Designing a minibinder against 6-phosphofructokinase

The starting design is a 90-residue helical minibinder aimed at 6-phosphofructokinase, a glycolytic enzyme, from Bacillota. All structures and binding effects here are computed, and none has been measured.

Target: MKTIGLLTSGGDAPGMNAAIRAVVRSAIYYGCKVYGINRGYKGLLEEDLTEMNLSSVGDIIHRGGTILKSSRCEEFKTEEGRLKAVKILKKYKIDCLVVIGGDGSFAGAQKLSDLGFPAIGIPGTIDNDLAYTDYTIGFDTAMNTIIDCYR

Starting binder: DIEEFIKKLEKILEKAEKSNDEGRREALKELIEFFKKKIKEKEPDHSTIFAEAHKEMQKILKEFLGDKKDQELYEEIIEAFAKFFFKKLQ

Structure prediction before any mutation:
Amino acid sequence: MKTIGLLTSGGDAPGMNAAIRAVVRSAIYYGCKVYGINRGYKGLLEEDLTEMNLSSVGDIIHRGGTILKSSRCEEFKTEEGRLKAVKILKKYKIDCLVVIGGDGSFAGAQKLSDLGFPAIGIPGTIDNDLAYTDYTIGFDTAMNTIIDCYR
Amino acid sequence: DIEEFIKKLEKILEKAEKSNDEGRREALKELIEFFKKKIKEKEPDHSTIFAEAHKEMQKILKEFLGDKKDQELYEEIIEAFAKFFFKKLQ
């Protein structure tokens, strides 16, 4: 059984609850356990994780914001903070982190992948062309990391 | 695997064709044709195809995120992607 960590990061966006629901439903369909990580990377570093099930995501698609919330995390911008995040993810036996958000959230996911932890990004925002300039990141990195884990 | 993802997108398009939103149908058709074109190339690289598709998907999904019906359609697309990903994870 695989365990998925799930967080939203960045400002509120209209697609975040829809993406949360899609991820949770899909993970449970394949028999994965899901930890929702409250308040993004800040909550991750504070170990604010809650196991999610199908009832956790019922009737949320029309709500504003994100049911997981988000918060800025200056500690996560440091290498020490990111190493701590990987340690916590491993403590909870999380096999892959799913990050819902925009460019900043995906950059965080990329940096975790650079440290060897599988992370993927899913768009939760429709803001601006800046989100698209250099970033096929997260998706390609996570796919390659998972293929390597299948060896 | 990419062919399975395309089949899921085609099912989503069938739902969208029952709606009155022509922009949504055209956006989905473009995404589906993009994937079909990429798998017919002589040297398809799955990771490159998904990277290019991610950019095209984000461009198209702008059309869906601001409307409650669009959010449900967005959820279905993300669910298809997530199921593909989690199947590979197993």

The binder's fourth helix makes most of the interface. Its Y74 hydrogen-bonds to the backbone of target P123, E75 and E79 form salt bridges with target R21 and R25, and F81, F85 and F86 cover hydrophobic target residues including I4, I120 and I122. The third helix rests against target P123, I126 and F139. Every edit is to the binder, and each design is compared with the reference, the best so far, initially this sequence.

1. E72D with Y74G is predicted to be damaging. The model can no longer place the binder reliably. E72 has no steady contact to lose, but glycine removes Y74's packing on target G15 and its hydrogen bond, and favors helices poorly, making it the likelier cause.

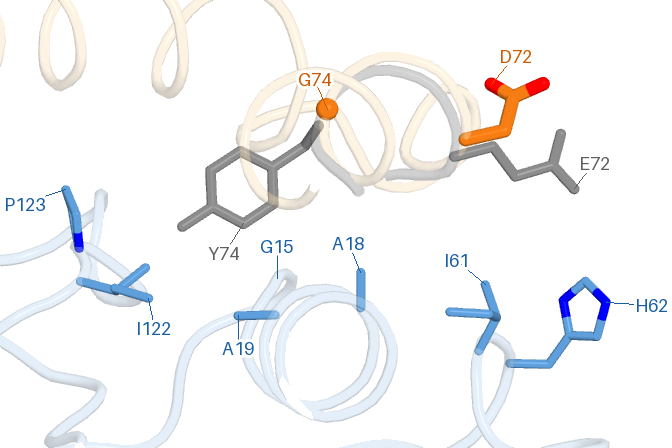
Y74G and E72D near target G15, H62 and P123, with old side chains gray, new ones orange and target residues blue. The close-ups each come from a single predicted structure, whose polar contacts are dashed; some don't hold up in repeat predictions, and the text doesn't count them.

2. Q58M with K62R leaves predicted binding unchanged. Methionine keeps the contact with target P123 and adds F106, while arginine only grazes target I126, where lysine rested. The gain and loss may cancel.

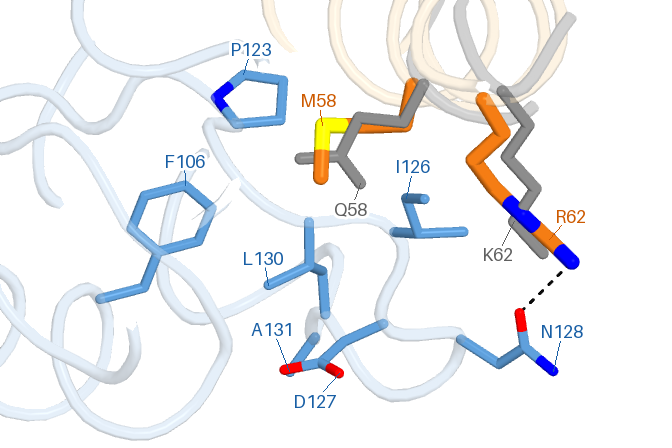
Q58M and K62R beside target F106, P123 and I126.

3. F50M and K88Q are predicted to be tolerated. They give up target F139 and M143, respectively, and both settle against target Y150. Binder H54 takes over F139, which may compensate.

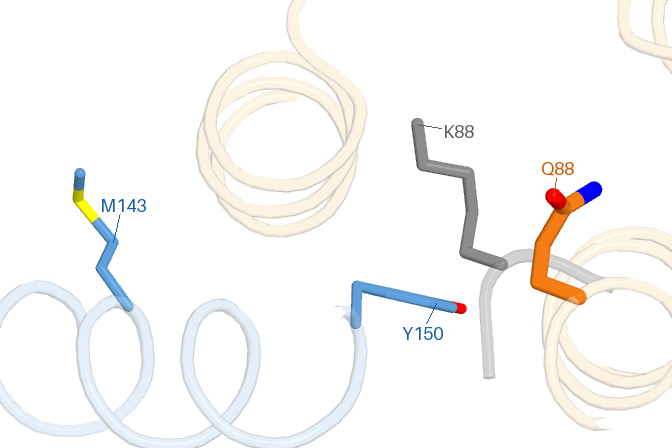
K88Q with target M143 and Y150.

4. With L89T and Q90H, computed binding drops sharply. No reliable placement emerges. Q90 only brushes target Y30, so the more plausible loss is L89's hydrophobic contact with target I146, which a short, polar threonine would struggle to replace.

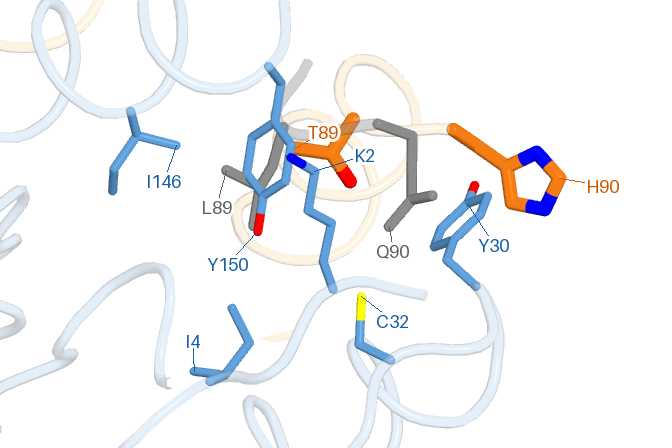
L89T and Q90H near target Y30 and I146.

5. F50Q plus E75I scores below the reference. The binding position becomes uncertain. Isoleucine cannot keep E75's salt bridge to target R21, and glutamine removes the ring lying on target F139. Since design 3 tolerates losing that ring, I suspect the missing charge.

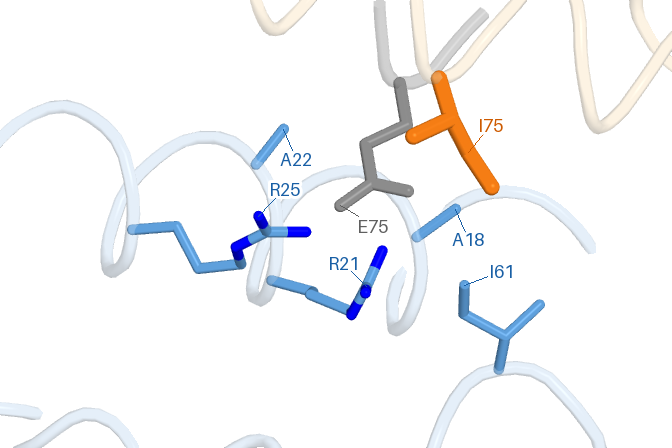
E75I facing target R21, A22 and R25.

6. Q58E and K68M make no real difference to predicted binding. Glutamate leaves target P123 and only skims I126 and Y132, while methionine gives the binder's loop a new contact with target P14, apparently an even trade.

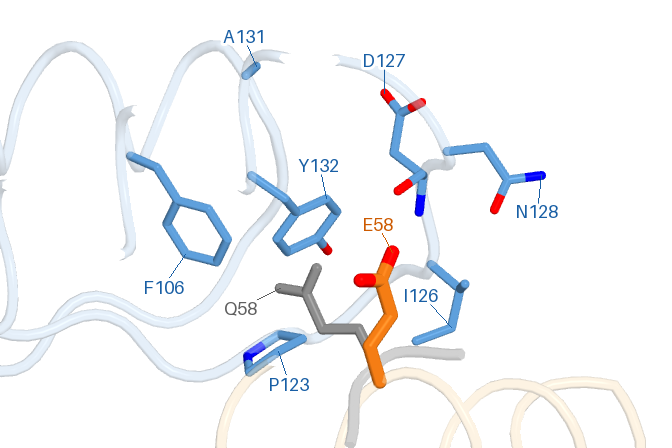
Q58E near target P123, I126 and Y132.

7. Q71L with E79P is predicted to bind worse. The model finds no convincing arrangement. Leucine cannot make Q71's hydrogen bond to the backbone of target P14. Proline removes the salt bridge to target R25 and, lacking a backbone NH, probably disrupts the main binding helix.

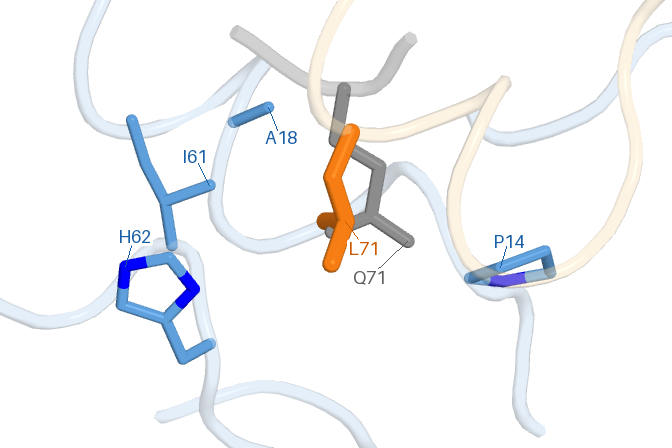
Q71L beside target P14, I61 and H62.

8. Q71L with F85W is predicted to be advantageous. Leucine lies against target I61 and H62, and neighboring binder E72 gains a hydrogen bond to that histidine. Tryptophan keeps target I120 and M143 while exchanging C96 for F139. Either edit could help, and leucine's fit here points to proline as the trouble in design 7. Both edits enter the reference.

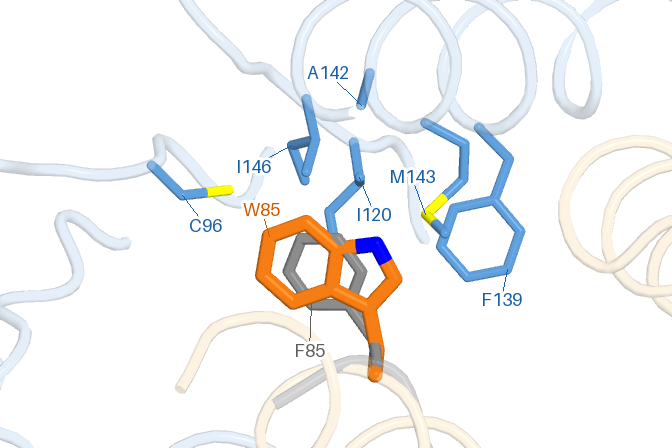
F85W among target I120, F139 and M143.

9. After F50Y and L61F, computed binding stays level. Tyrosine meets target F139 more loosely than phenylalanine does, while the new ring at binder position 61 sits more fully on target I126, perhaps balancing it.

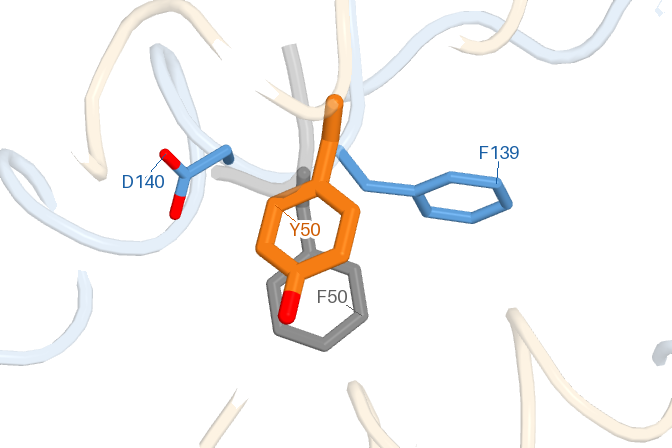
F50Y next to target F139 and D140.

10. S47W with E72T scores about the same as the reference. Tryptophan reaches target D140 and M143, where serine makes little contact, but threonine loses the hydrogen bond to target H62. The binder shifts, and the added bulk brings no net benefit.

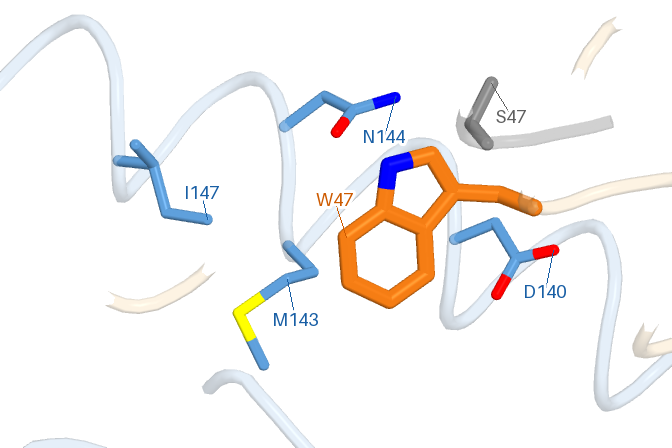
S47W near target D140 and M143.

11. F86L and Q90N are predicted to be tolerated. Leucine retains target I4, S26 and A27, and trades V23 and V98 for Y30, so this site seems not to require a ring. Asparagine, like glutamine, touches the target only lightly.

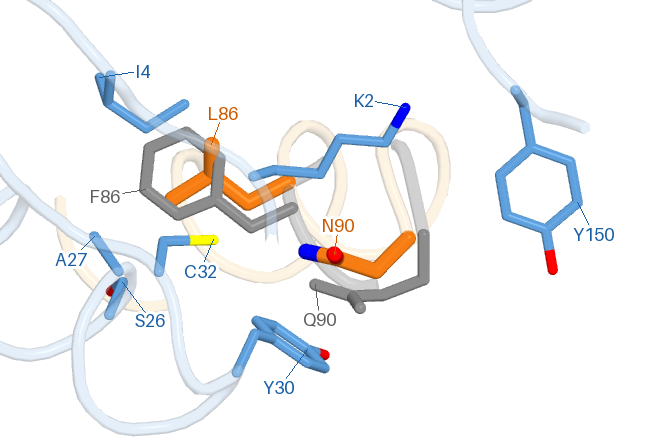
F86L and Q90N near target I4, S26, A27 and Y30.

12. With I78A and F86L, predicted binding is improved. Alanine gives up target I122 and only grazes A22, while leucine sits as in design 11. Binder A82 now meets target V23, and K83 gains a backbone hydrogen bond with target Y30. Smaller side chains may let the helix seat more closely. Design 11 hints that I78A matters, without isolating it. Both edits are carried forward.

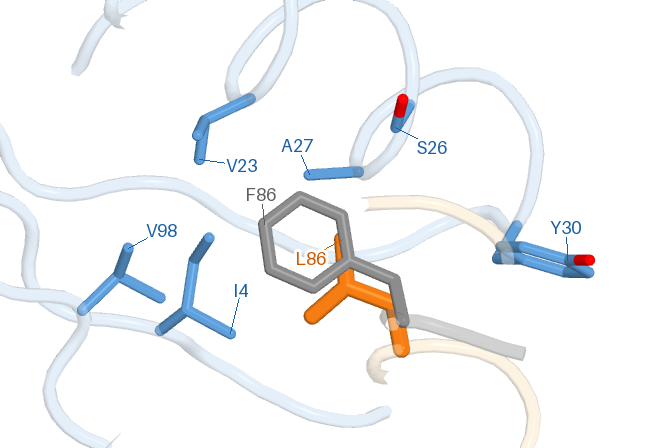
F86L among target I4, V23, S26, A27 and Y30.

13. W85F with L86T is predicted to bind far worse. Phenylalanine still reaches target I120 and adds F139 and A142, but threonine keeps only target Y30, abandoning I4, S26 and A27. The binder moves, and its E75 loses packing on target R21 and A22. Position 86 probably needs a larger hydrophobic side chain.

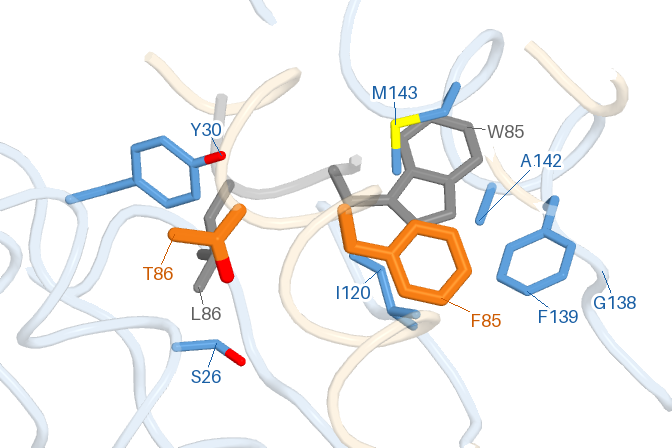
W85F and L86T with target Y30, I120 and F139.

14. L65R plus K88E sends computed binding down. Neither original residue has a steady contact in the reference, and only the new glutamate brushes the target, at I146. The harm may be indirect: the binder shifts, losing the K69 salt bridge to target D127 and the E72 hydrogen bond to target H62.

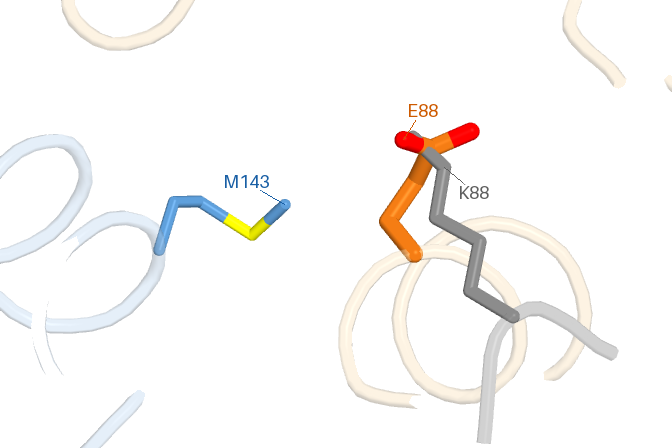
K88E near target M143, with the old binder laid onto the new pose.

15. A78M and A82R are predicted to be severely damaging. The binder has no dependable position. These alanines face target A22 and V23, where long side chains likely crowd the helix and arginine would bring charge against a nonpolar surface.

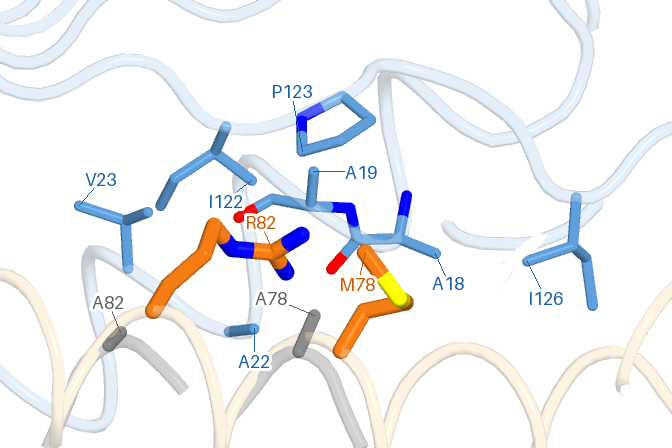
A78M and A82R near target A22, V23 and I122, with the variant laid onto the earlier design's pose.

16. K62R with G66K scores far above the reference. Neither old residue has a steady contact; arginine now just skims target I126, and lysine has no lasting partner. The binder repositions, bringing its S47, L61 and L71 onto target D140, P123 and P14, respectively. Direct contacts hardly explain the gain. Since K62R is also in the neutral design 2, replacing the flexible loop glycine may matter. This becomes the reference.

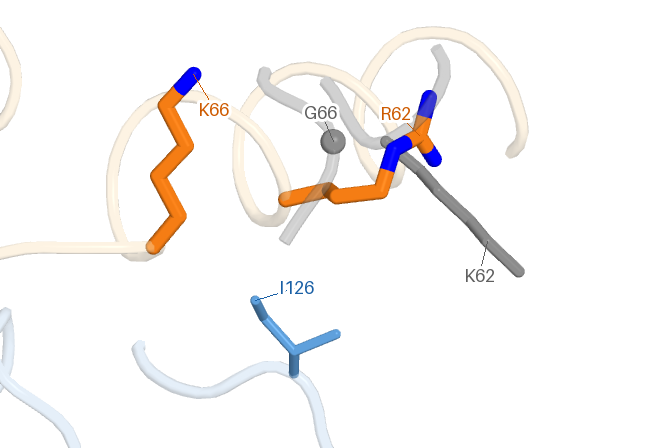
K62R and G66K with target I126, the old binder laid onto the new pose.

17. H54N with Y74I greatly reduces predicted binding. Asparagine gains a hydrogen bond to target D103 and contact with F106, where histidine has no steady partner. Isoleucine, however, loses tyrosine's hold on target G15 and P123, and binder E75 parts from target R25 as the pose changes. As in design 1, losing tyrosine looks costly.

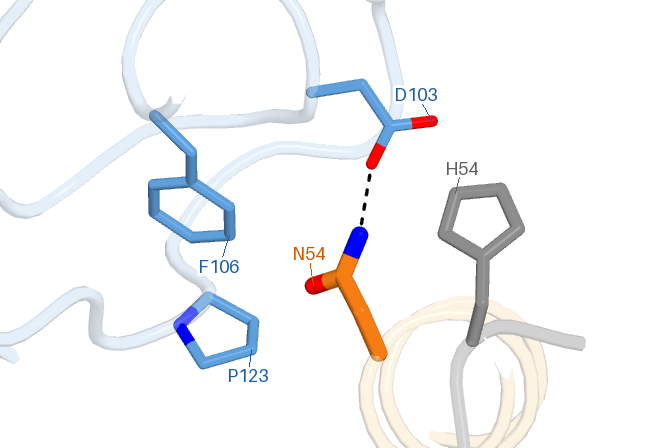
H54N near target D103 and F106, with the old binder laid onto the new pose.

18. For F50M with Q90N, computed binding falls steeply. Position 50 has no steady contact either way, and asparagine loosens the contact with target Y30. The binder shifts, taking its Y74 off target G15 and S47 off target D140. Both edits appear in neutral pairs earlier, and the local contacts do not explain so large a drop.

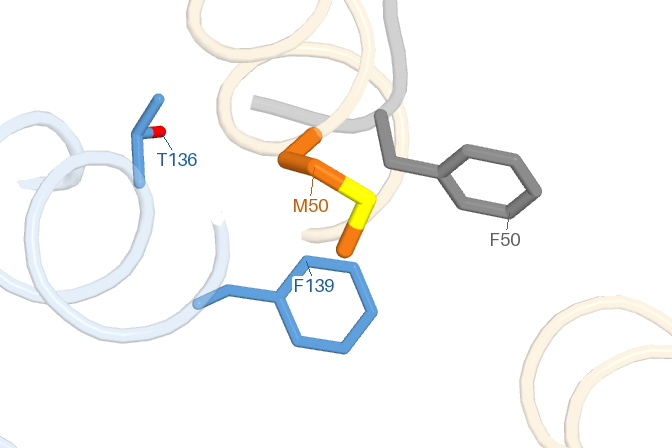
F50M near target T136 and F139.

The best overall is design 16, which carries K62R, G66K, Q71L, I78A, F85W and F86L. It is predicted to bind far better than the start, with a confidently modelled interface.

Final binder: DIEEFIKKLEKILEKAEKSNDEGRREALKELIEFFKKKIKEKEPDHSTIFAEAHKEMQKILREFLKDKKDLELYEEIAEAFAKFWLKKLQ

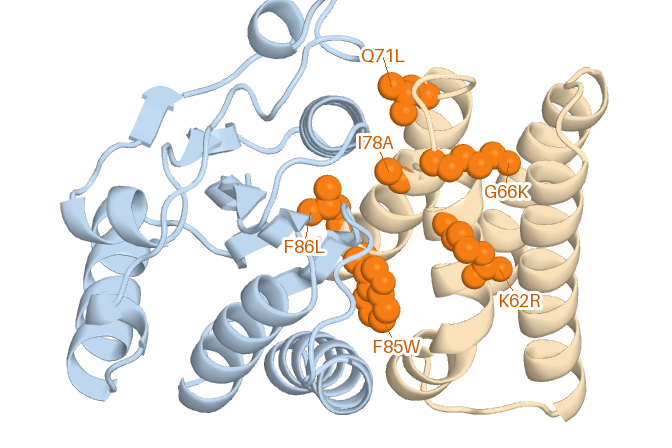
The final complex, with the target pale blue, the binder pale orange and side chains that differ from the start as orange spheres.

The predictions favor a binder whose fourth helix carries the interface. They favor tyrosine at binder position 74 to reach the target's P123 backbone, and glutamates at 75 and 79 opposite target R21 and R25. Hydrophobic side chains suit the flanks: leucine at 71 against target I61 and H62, an aromatic at 85 on target I120, and leucines at 86 and 89 near target I4 and C96. Positions 78 and 82, facing target A22 and V23, do best small, and the best design has arginine at 62 and lysine at 66.

The predictions argue against proline within the binding helix, long side chains at 78 and 82 together, threonine at 86 or 89, and removing Y74 or the paired glutamates. Because the edits come in pairs, these single-position preferences remain inferences.